# Reading a nanobody interface with a tRNA methyltransferase

The target is a putative tRNA (cytidine(34)-2'-O)-methyltransferase from Phycisphaerae.

Target sequence: MSNSPTLPPAHRLKIAMVEPEIPQNVGNIARLCAVAGAQLHLVRPLGFVLSDRHMRRAGMDYLEKMPPIVHDDLPQFKNILAGGRYWLCTARSGTAMWHVKFSPDDWLIFGKETQGLARDWLDHEPLRVVTIPMIPGARCLNVSSAAAIVLYEALRQIHPAAPPPLHL

Starting nanobody, numbered sequentially along the chain: QVQLQESGGGLVQPGGSLRLSCAASGSISDFNIMGWYRQDPGKGRELVALIDSDGDTEYAGSVKGRFTISRDNAKNTVYLEMSSLKPEDTAVYYCNAKKYLDSSRLTGFWGQGTQVTVSS

Predicted structure:
Amino acid sequence: MSNSPTLPPAHRLKIAMVEPEIPQNVGNIARLCAVAGAQLHLVRPLGFVLSDRHMRRAGMDYLEKMPPIVHDDLPQFKNILAGGRYWLCTARSGTAMWHVKFSPDDWLIFGKETQGLARDWLDHEPLRVVTIPMIPGARCLNVSSAAAIVLYEALRQIHPAAPPPLHL
Amino acid sequence: QVQLQESGGGLVQPGGSLRLSCAASGSISDFNIMGWYRQDPGKGRELVALIDSDGDTEYAGSVKGRFTISRDNAKNTVYLEMSSLKPEDTAVYYCNAKKYLDSSRLTGFWGQGTQVTVSS
Repeated sequence: MSNSPTLPPAHRLKIAMVEPEIPQNVGNIARLCAVAGAQLHLVRPLGFVLSDRHMRRAGMDYLEKMPPIVHDDLPQFKNILAGGRYWLCTARSGTAMWHVKFSPDDWLIFGKETQGLARDWLDHEPLRVVTIPMIPGARCLNVSSAAAIVLYEALRQIHPAAPPPLHL
Repeated sequence: QVQLQESGGGLVQPGGSLRLSCAASGSISDFNIMGWYRQDPGKGRELVALIDSDGDTEYAGSVKGRFTISRDNAKNTVYLEMSSLKPEDTAVYYCNAKKYLDSSRLTGFWGQGTQVTVSS
């Protein structure tokens, strides 16, 4: 993959949606992953039926190159994360994304649309919690918007000409 | 405001069968997804089965092949046919109906629950 200013840098970034509830967000993030070259993971249970009909409408062309990897449950998925680099992306208190140092093999993990990631997981792993700075009083971003923002901050950092993470 | 009422729970021996019903006070065709969840005391609700407005279904791995979800739009009722019941299926079973408001929000309704107990 070319590292020119018009193309994403080479990477192996992964986006995981933990127990997603709304199929439109899975479709939107699948398209995001396809155009950016990221790998999509889904962790069951899903709050909707994952059918061929929904997959076809959500952009079958994008899924042919990078089909989502579906995990049976969160404990199984956490075993896969063990020993790796992963970030828990949430609206809660955590490190602002532009102060996080992302690497080309990182996991970017997102929770349910209605509840986000489990509080116990966030409390147990405070050094992995990443937030998108927002104005005071703002509601949480849609998960597909949040995924795009964090993914492209990670891509900006790993681009060969990118400046270091912002410090204020 | 839609109300959901479960029925059909009870005590059954291992290997037995039960049929749960969830009657809605309004049209179930208005919901994007309906399903059954179950809960042990002191734990969160666990997904059992889902059915969408097109009739496509999804099951938890622990019940696949033993449970069947179905819907009857004319009766505004969703069913859960449970067979080959095991003691670990003992729980309060809740009916749920959800409607997507937009890509970030959904509204949902829960029934009061019906007890299923599988023991000798």

Nothing here has been measured: all structures and effects on binding are a model's predictions.

## CDR1, CDR2 and the target's R44–V49 loop

Step 1 is D52Q/E58M/Y100H. Binder D52 and E58 rest against target V49, E58 forms a salt bridge with target R44, and Y100 lies on target I22 and P23. Predicted affinity is far lower. The model cannot place this variant reliably, so no contacts explain the loss.

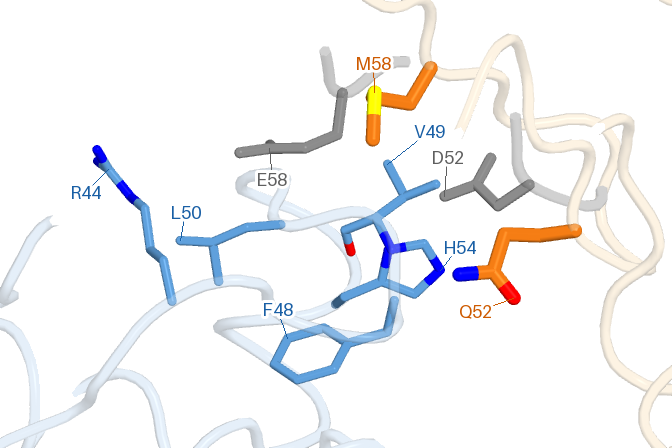
D52Q/E58M near target R44 and V49, with old side chains gray, new ones orange and target residues blue. Each close-up shows one of several predicted models, with close polar atoms joined by dashes; the text follows the consensus of the predictions, so the two can differ.

Step 2 makes I33V/L50Y/E58Q. Binder I33 and L50 both touch target F48, L50 also meets target G47, and E58 pairs with target R44. The variant is expected to be a weaker binder. V33 and Y50 reach only target G47, while neutral Q58 keeps target V49 but loses the salt bridge. Uncovering the target's hydrophobic F48 may contribute.

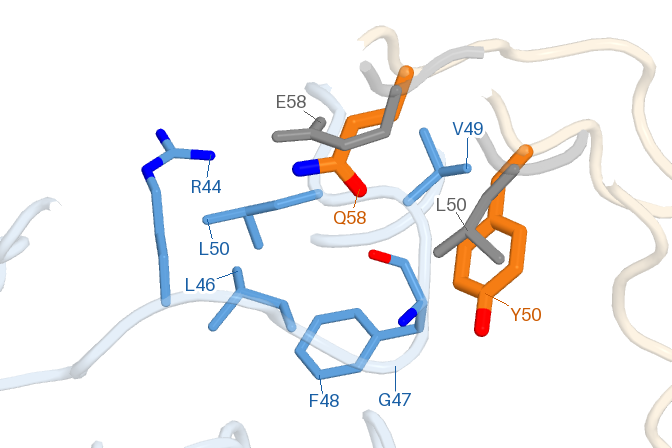
L50Y/E58Q beside target R44, G47, F48 and V49.

Step 3, E58D/Y100S, shortens the partner of target R44 and removes the ring lying on target I22 and P23. The result is a predicted loss. D58 retains the salt bridge, but S100 only grazes target I22, so lost aromatic packing is a plausible cause.

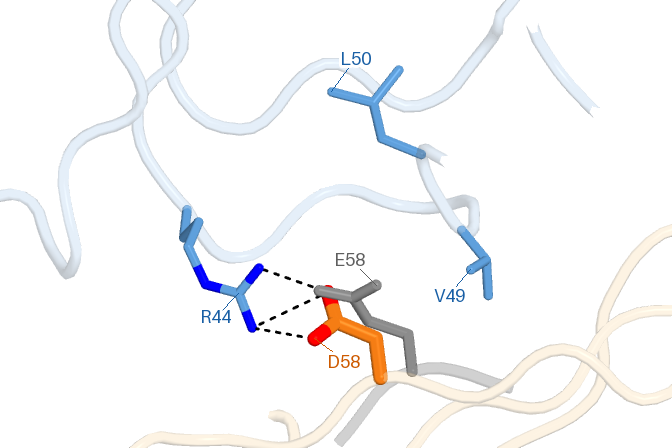
E58D with target R44, V49 and L50.

In step 4, I33A trims a side chain that leans on target F48. This is predicted to be harmful. Alanine merely brushes target G47, and binder D56 loses its salt bridge to target R53. A methyl group is probably too small to replace isoleucine here.

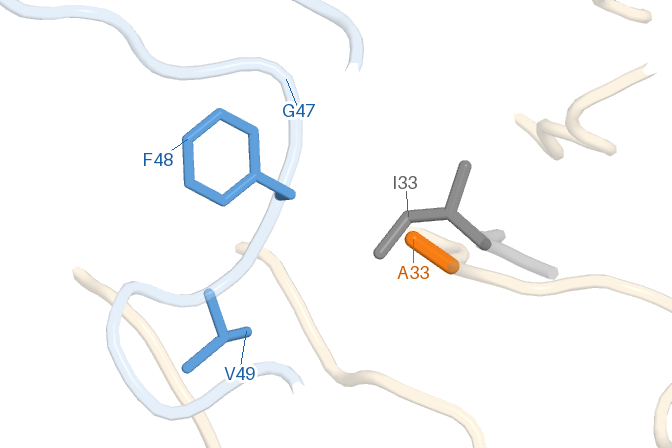
I33A near target G47, F48 and V49.

## CDR3 and CDR2 across the site

Step 5 introduces K98R, where the lysine has no lasting contact with the target. Predicted affinity is higher, and K98R enters the parent sequence, the best design so far. R98 lies against target G47 and hydrogen-bonds to its backbone, probably thanks to arginine's longer reach and extra donors. That apparently outweighs losses elsewhere, including the bridge from D56 to target R53.

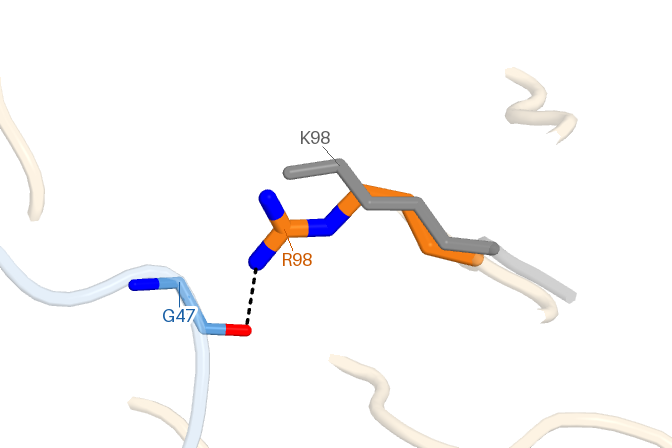
K98R beside target G47.

Step 6 is D52R/R98Y/L106P. Binder D52 touches target V49, R98 holds target G47, and L106 sits on target E21 and T114. By the score, the variant is far inferior. No reliable bound arrangement emerges; the reversed charge, the missing arginine and proline's backbone constraint all remain suspects.

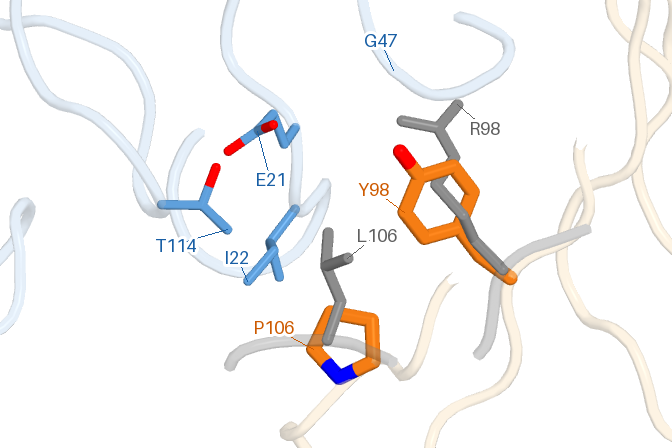
R98Y/L106P laid onto the parent's pose, near target E21, I22, G47 and T114.

Step 7 brings D54E/D56V/S103Y. Binder D54 pairs with target R53, D56 hydrogen-bonds to target S51, and S103 bonds to target N25 and N142. Predicted affinity is lower. E54 keeps its bridge, and Y103 keeps the backbone bonds while reaching target Q24. V56 trades its hydrogen bond for packing against target V49, and R98 loses its bond to target G47; either change could matter.

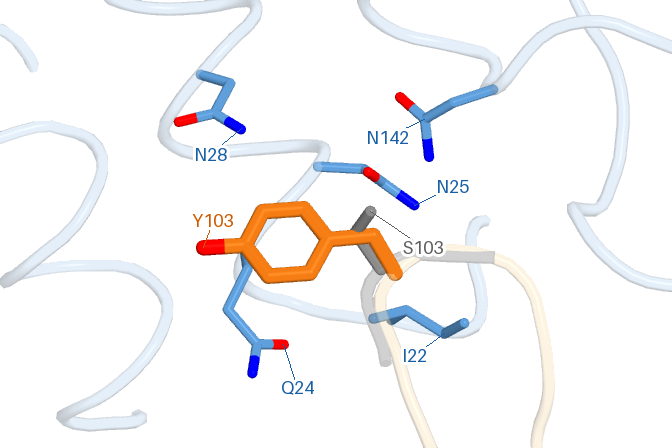
S103Y among target Q24, N25 and N142.

In step 8, L50I/E58D/D102Q alters the leucine on target G47 and F48, the glutamate spanning target R44, V49 and L50, and an aspartate grazing target I22. A weaker binder is expected. I50 shifts to target F48 and V49, D58 keeps only its salt bridge, and Q102 finds no stable partner. Shorter reach at 58 may hurt, though the edits cannot be separated.

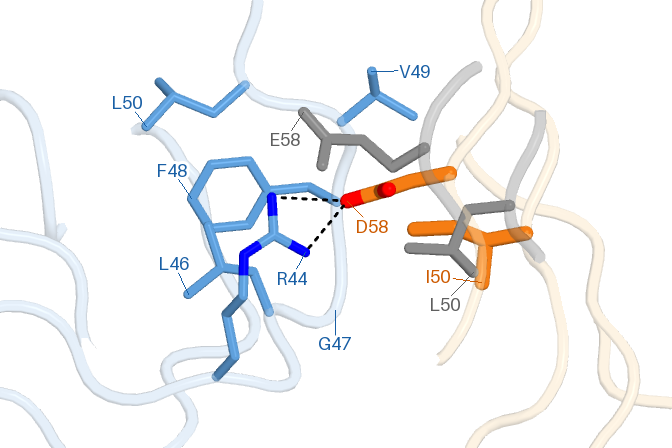
L50I/E58D facing target R44, F48 and V49.

Step 9 combines E58F/S104N/G108K. Binder E58 bridges to target R44, S104 hydrogen-bonds to target N142, and G108 makes no consistent contact. This is a predicted gain, and all three join the parent sequence. F58 lies against target R44, N104 adds packing to its bond with target N142, and K108 forms a salt bridge with target E21, although R98 releases target G47. No single edit earns the credit, but an acid at 58 appears dispensable.

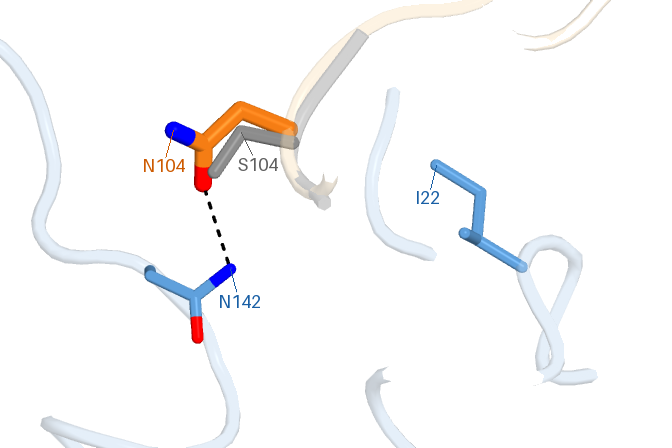
S104N with target I22 and N142.

## The CDR3 tip and target N25 and N142

Step 10, D102I, replaces an aspartate that only skims target I22. The predicted loss is large. I102 has no stable contact, and neighbouring S103 loses all its hydrogen bonds to target N25 and N142; new polar contacts from binder R98 and N104 do not compensate. The aspartate probably helps shape the loop, showing how a residue can matter with little direct contact.

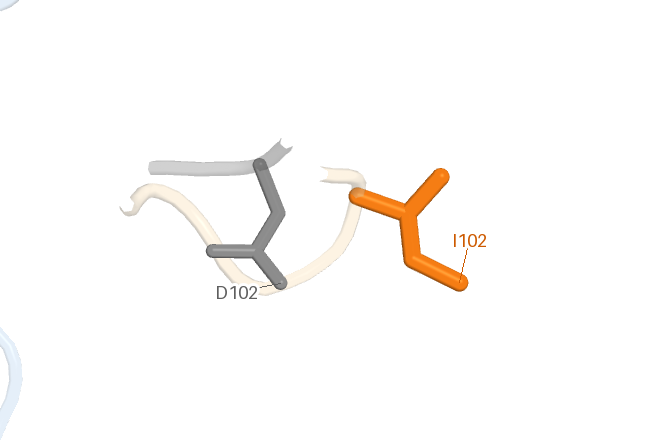
D102I, with no target residue near enough to draw.

Step 11 makes D52E/N104A/L106F. Binder D52 now bonds to target H54, N104 bonds to target N142, and L106 covers target E21, I22 and T114. Predicted affinity is much lower. E52 engages target V49 and H54, and F106 keeps leucine's partners, but A104 cannot form the side-chain hydrogen bond and K108 loses its bridge to target E21. Those polar losses may be responsible.

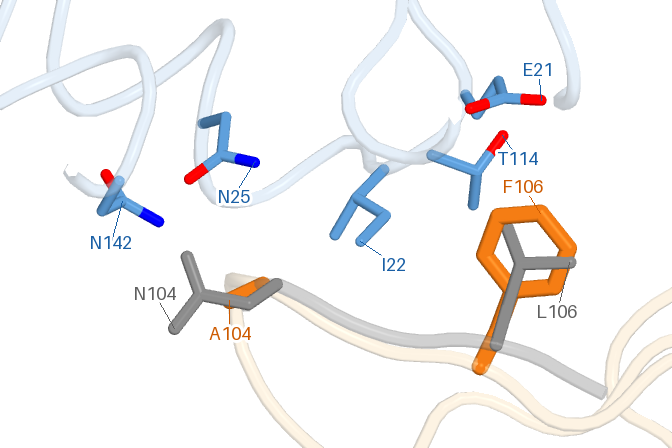
N104A/L106F near target E21, I22, T114 and N142.

## The target's L46–R57 stretch and Q24

Step 12 is I33V/L50W, changing two residues that touch target F48. The pair is predicted to be helpful and is carried into the parent sequence. V33 makes only glancing contact, while W50 spreads over target G47 and V49 and hydrogen-bonds to the backbone of target L46. Tryptophan's broad ring and NH donor plausibly suit this loop, though neither edit is tested alone.

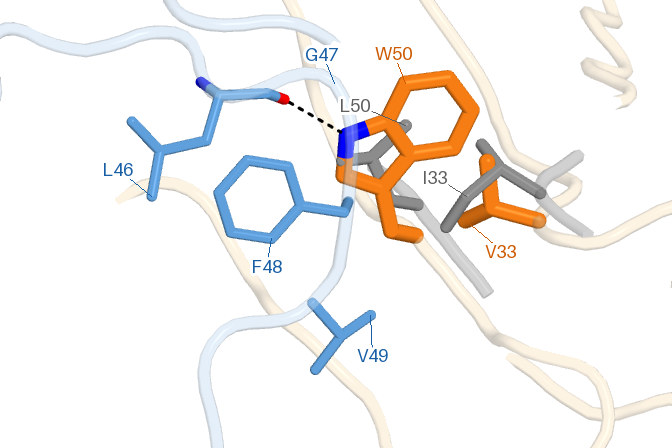
I33V/L50W against target L46, G47, F48 and V49.

Step 13, W50Y, exchanges the ring that meets target L46, G47 and V49. The variant is expected to be a far weaker binder. Y50 keeps only target G47, and the polar contacts of binder D52, D54 and D56 rearrange. Tyrosine apparently cannot match tryptophan's coverage or donor geometry.

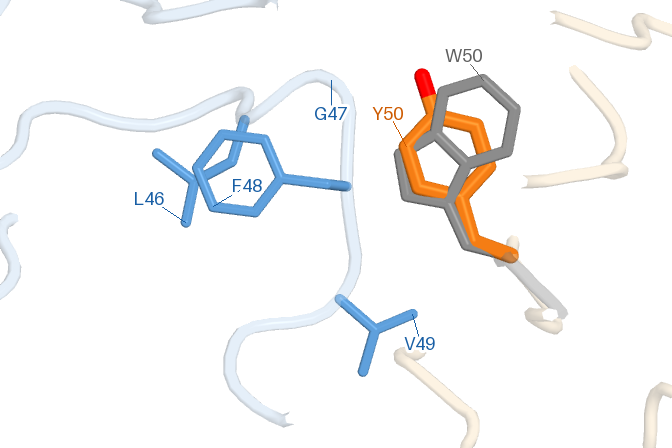
W50Y beside target L46, G47, F48 and V49.

Step 14 tests S103Y alone. Serine makes backbone hydrogen bonds with target N25 and N142, plus a side-chain bond to the latter. The edit is predicted to be harmless but brings no clear gain, so the parent sequence keeps serine. Y103 preserves the backbone bonds, and packing against target Q24 may offset the lost side-chain bond. This suggests that step 7's loss came from its CDR2 edits, although the parent sequence differed.

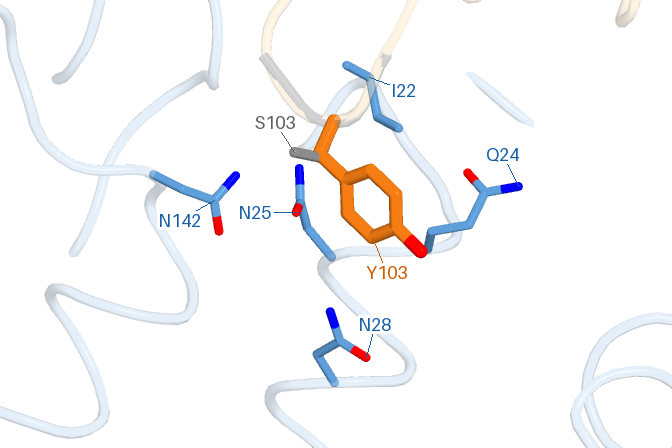
S103Y near target Q24, N25 and N142.

Step 15 applies D56E/D102Y/S103F. Binder D56 holds target S51 and R53, D102 brushes target I22, and S103 bonds to target N25 and N142. The combination is far inferior by the score. The model finds no dependable pose, so contacts offer no explanation, though step 10 casts suspicion on replacing D102.

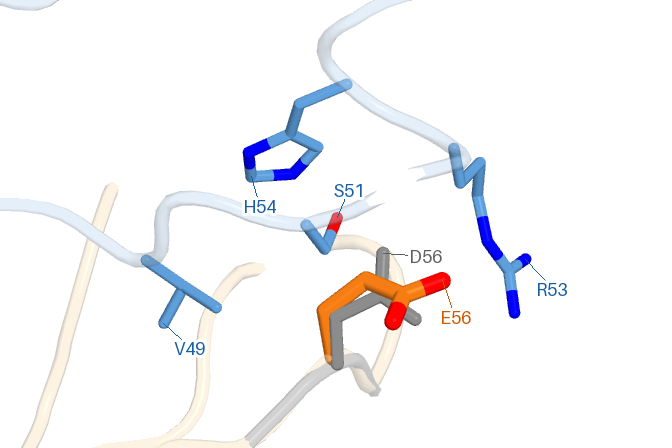
D56E laid onto the parent's pose, near target S51 and R53.

## The whole interface

The best design comes from step 12 and carries I33V/L50W/E58F/K98R/S104N/G108K. Its interface is modelled with confidence, and its predicted affinity is far higher than the starting nanobody's.

Final sequence: QVQLQESGGGLVQPGGSLRLSCAASGSISDFNVMGWYRQDPGKGRELVAWIDSDGDTFYAGSVKGRFTISRDNAKNTVYLEMSSLKPEDTAVYYCNARKYLDSNRLTKFWGQGTQVTVSS

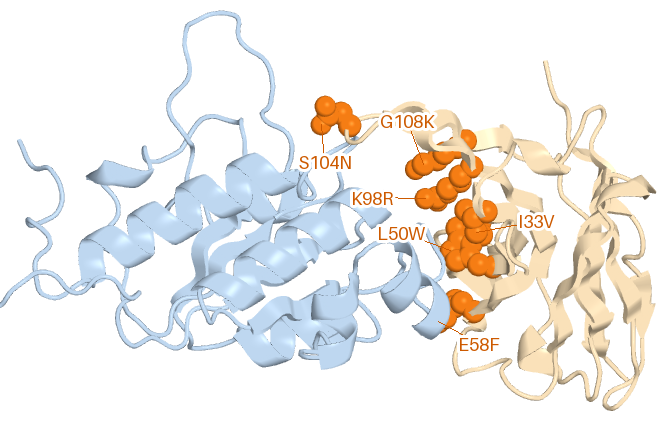
The final complex, with the target pale blue, the binder pale orange and side chains that differ from the start as orange spheres.

In CDR2, the predictions favor tryptophan at 50 against target L46, G47 and V49, and accept phenylalanine at 58 on target R44. Aspartates at 52, 54 and 56 complement target S51, R53, H54 and R57.

In CDR3, they favor tyrosine at 100 on target P23 and aspartate at 102, apparently supporting the backbone bonds from 103, where serine or tyrosine serves. The preferred design also has a hydrogen-bonding side chain at 104 for target N142, leucine at 106 over target E21 and I22, and a positive charge at 108 for target E21.

The clearest things to avoid, each predicted to be harmful alone, are alanine at 33, tyrosine in place of W50, and isoleucine in place of D102.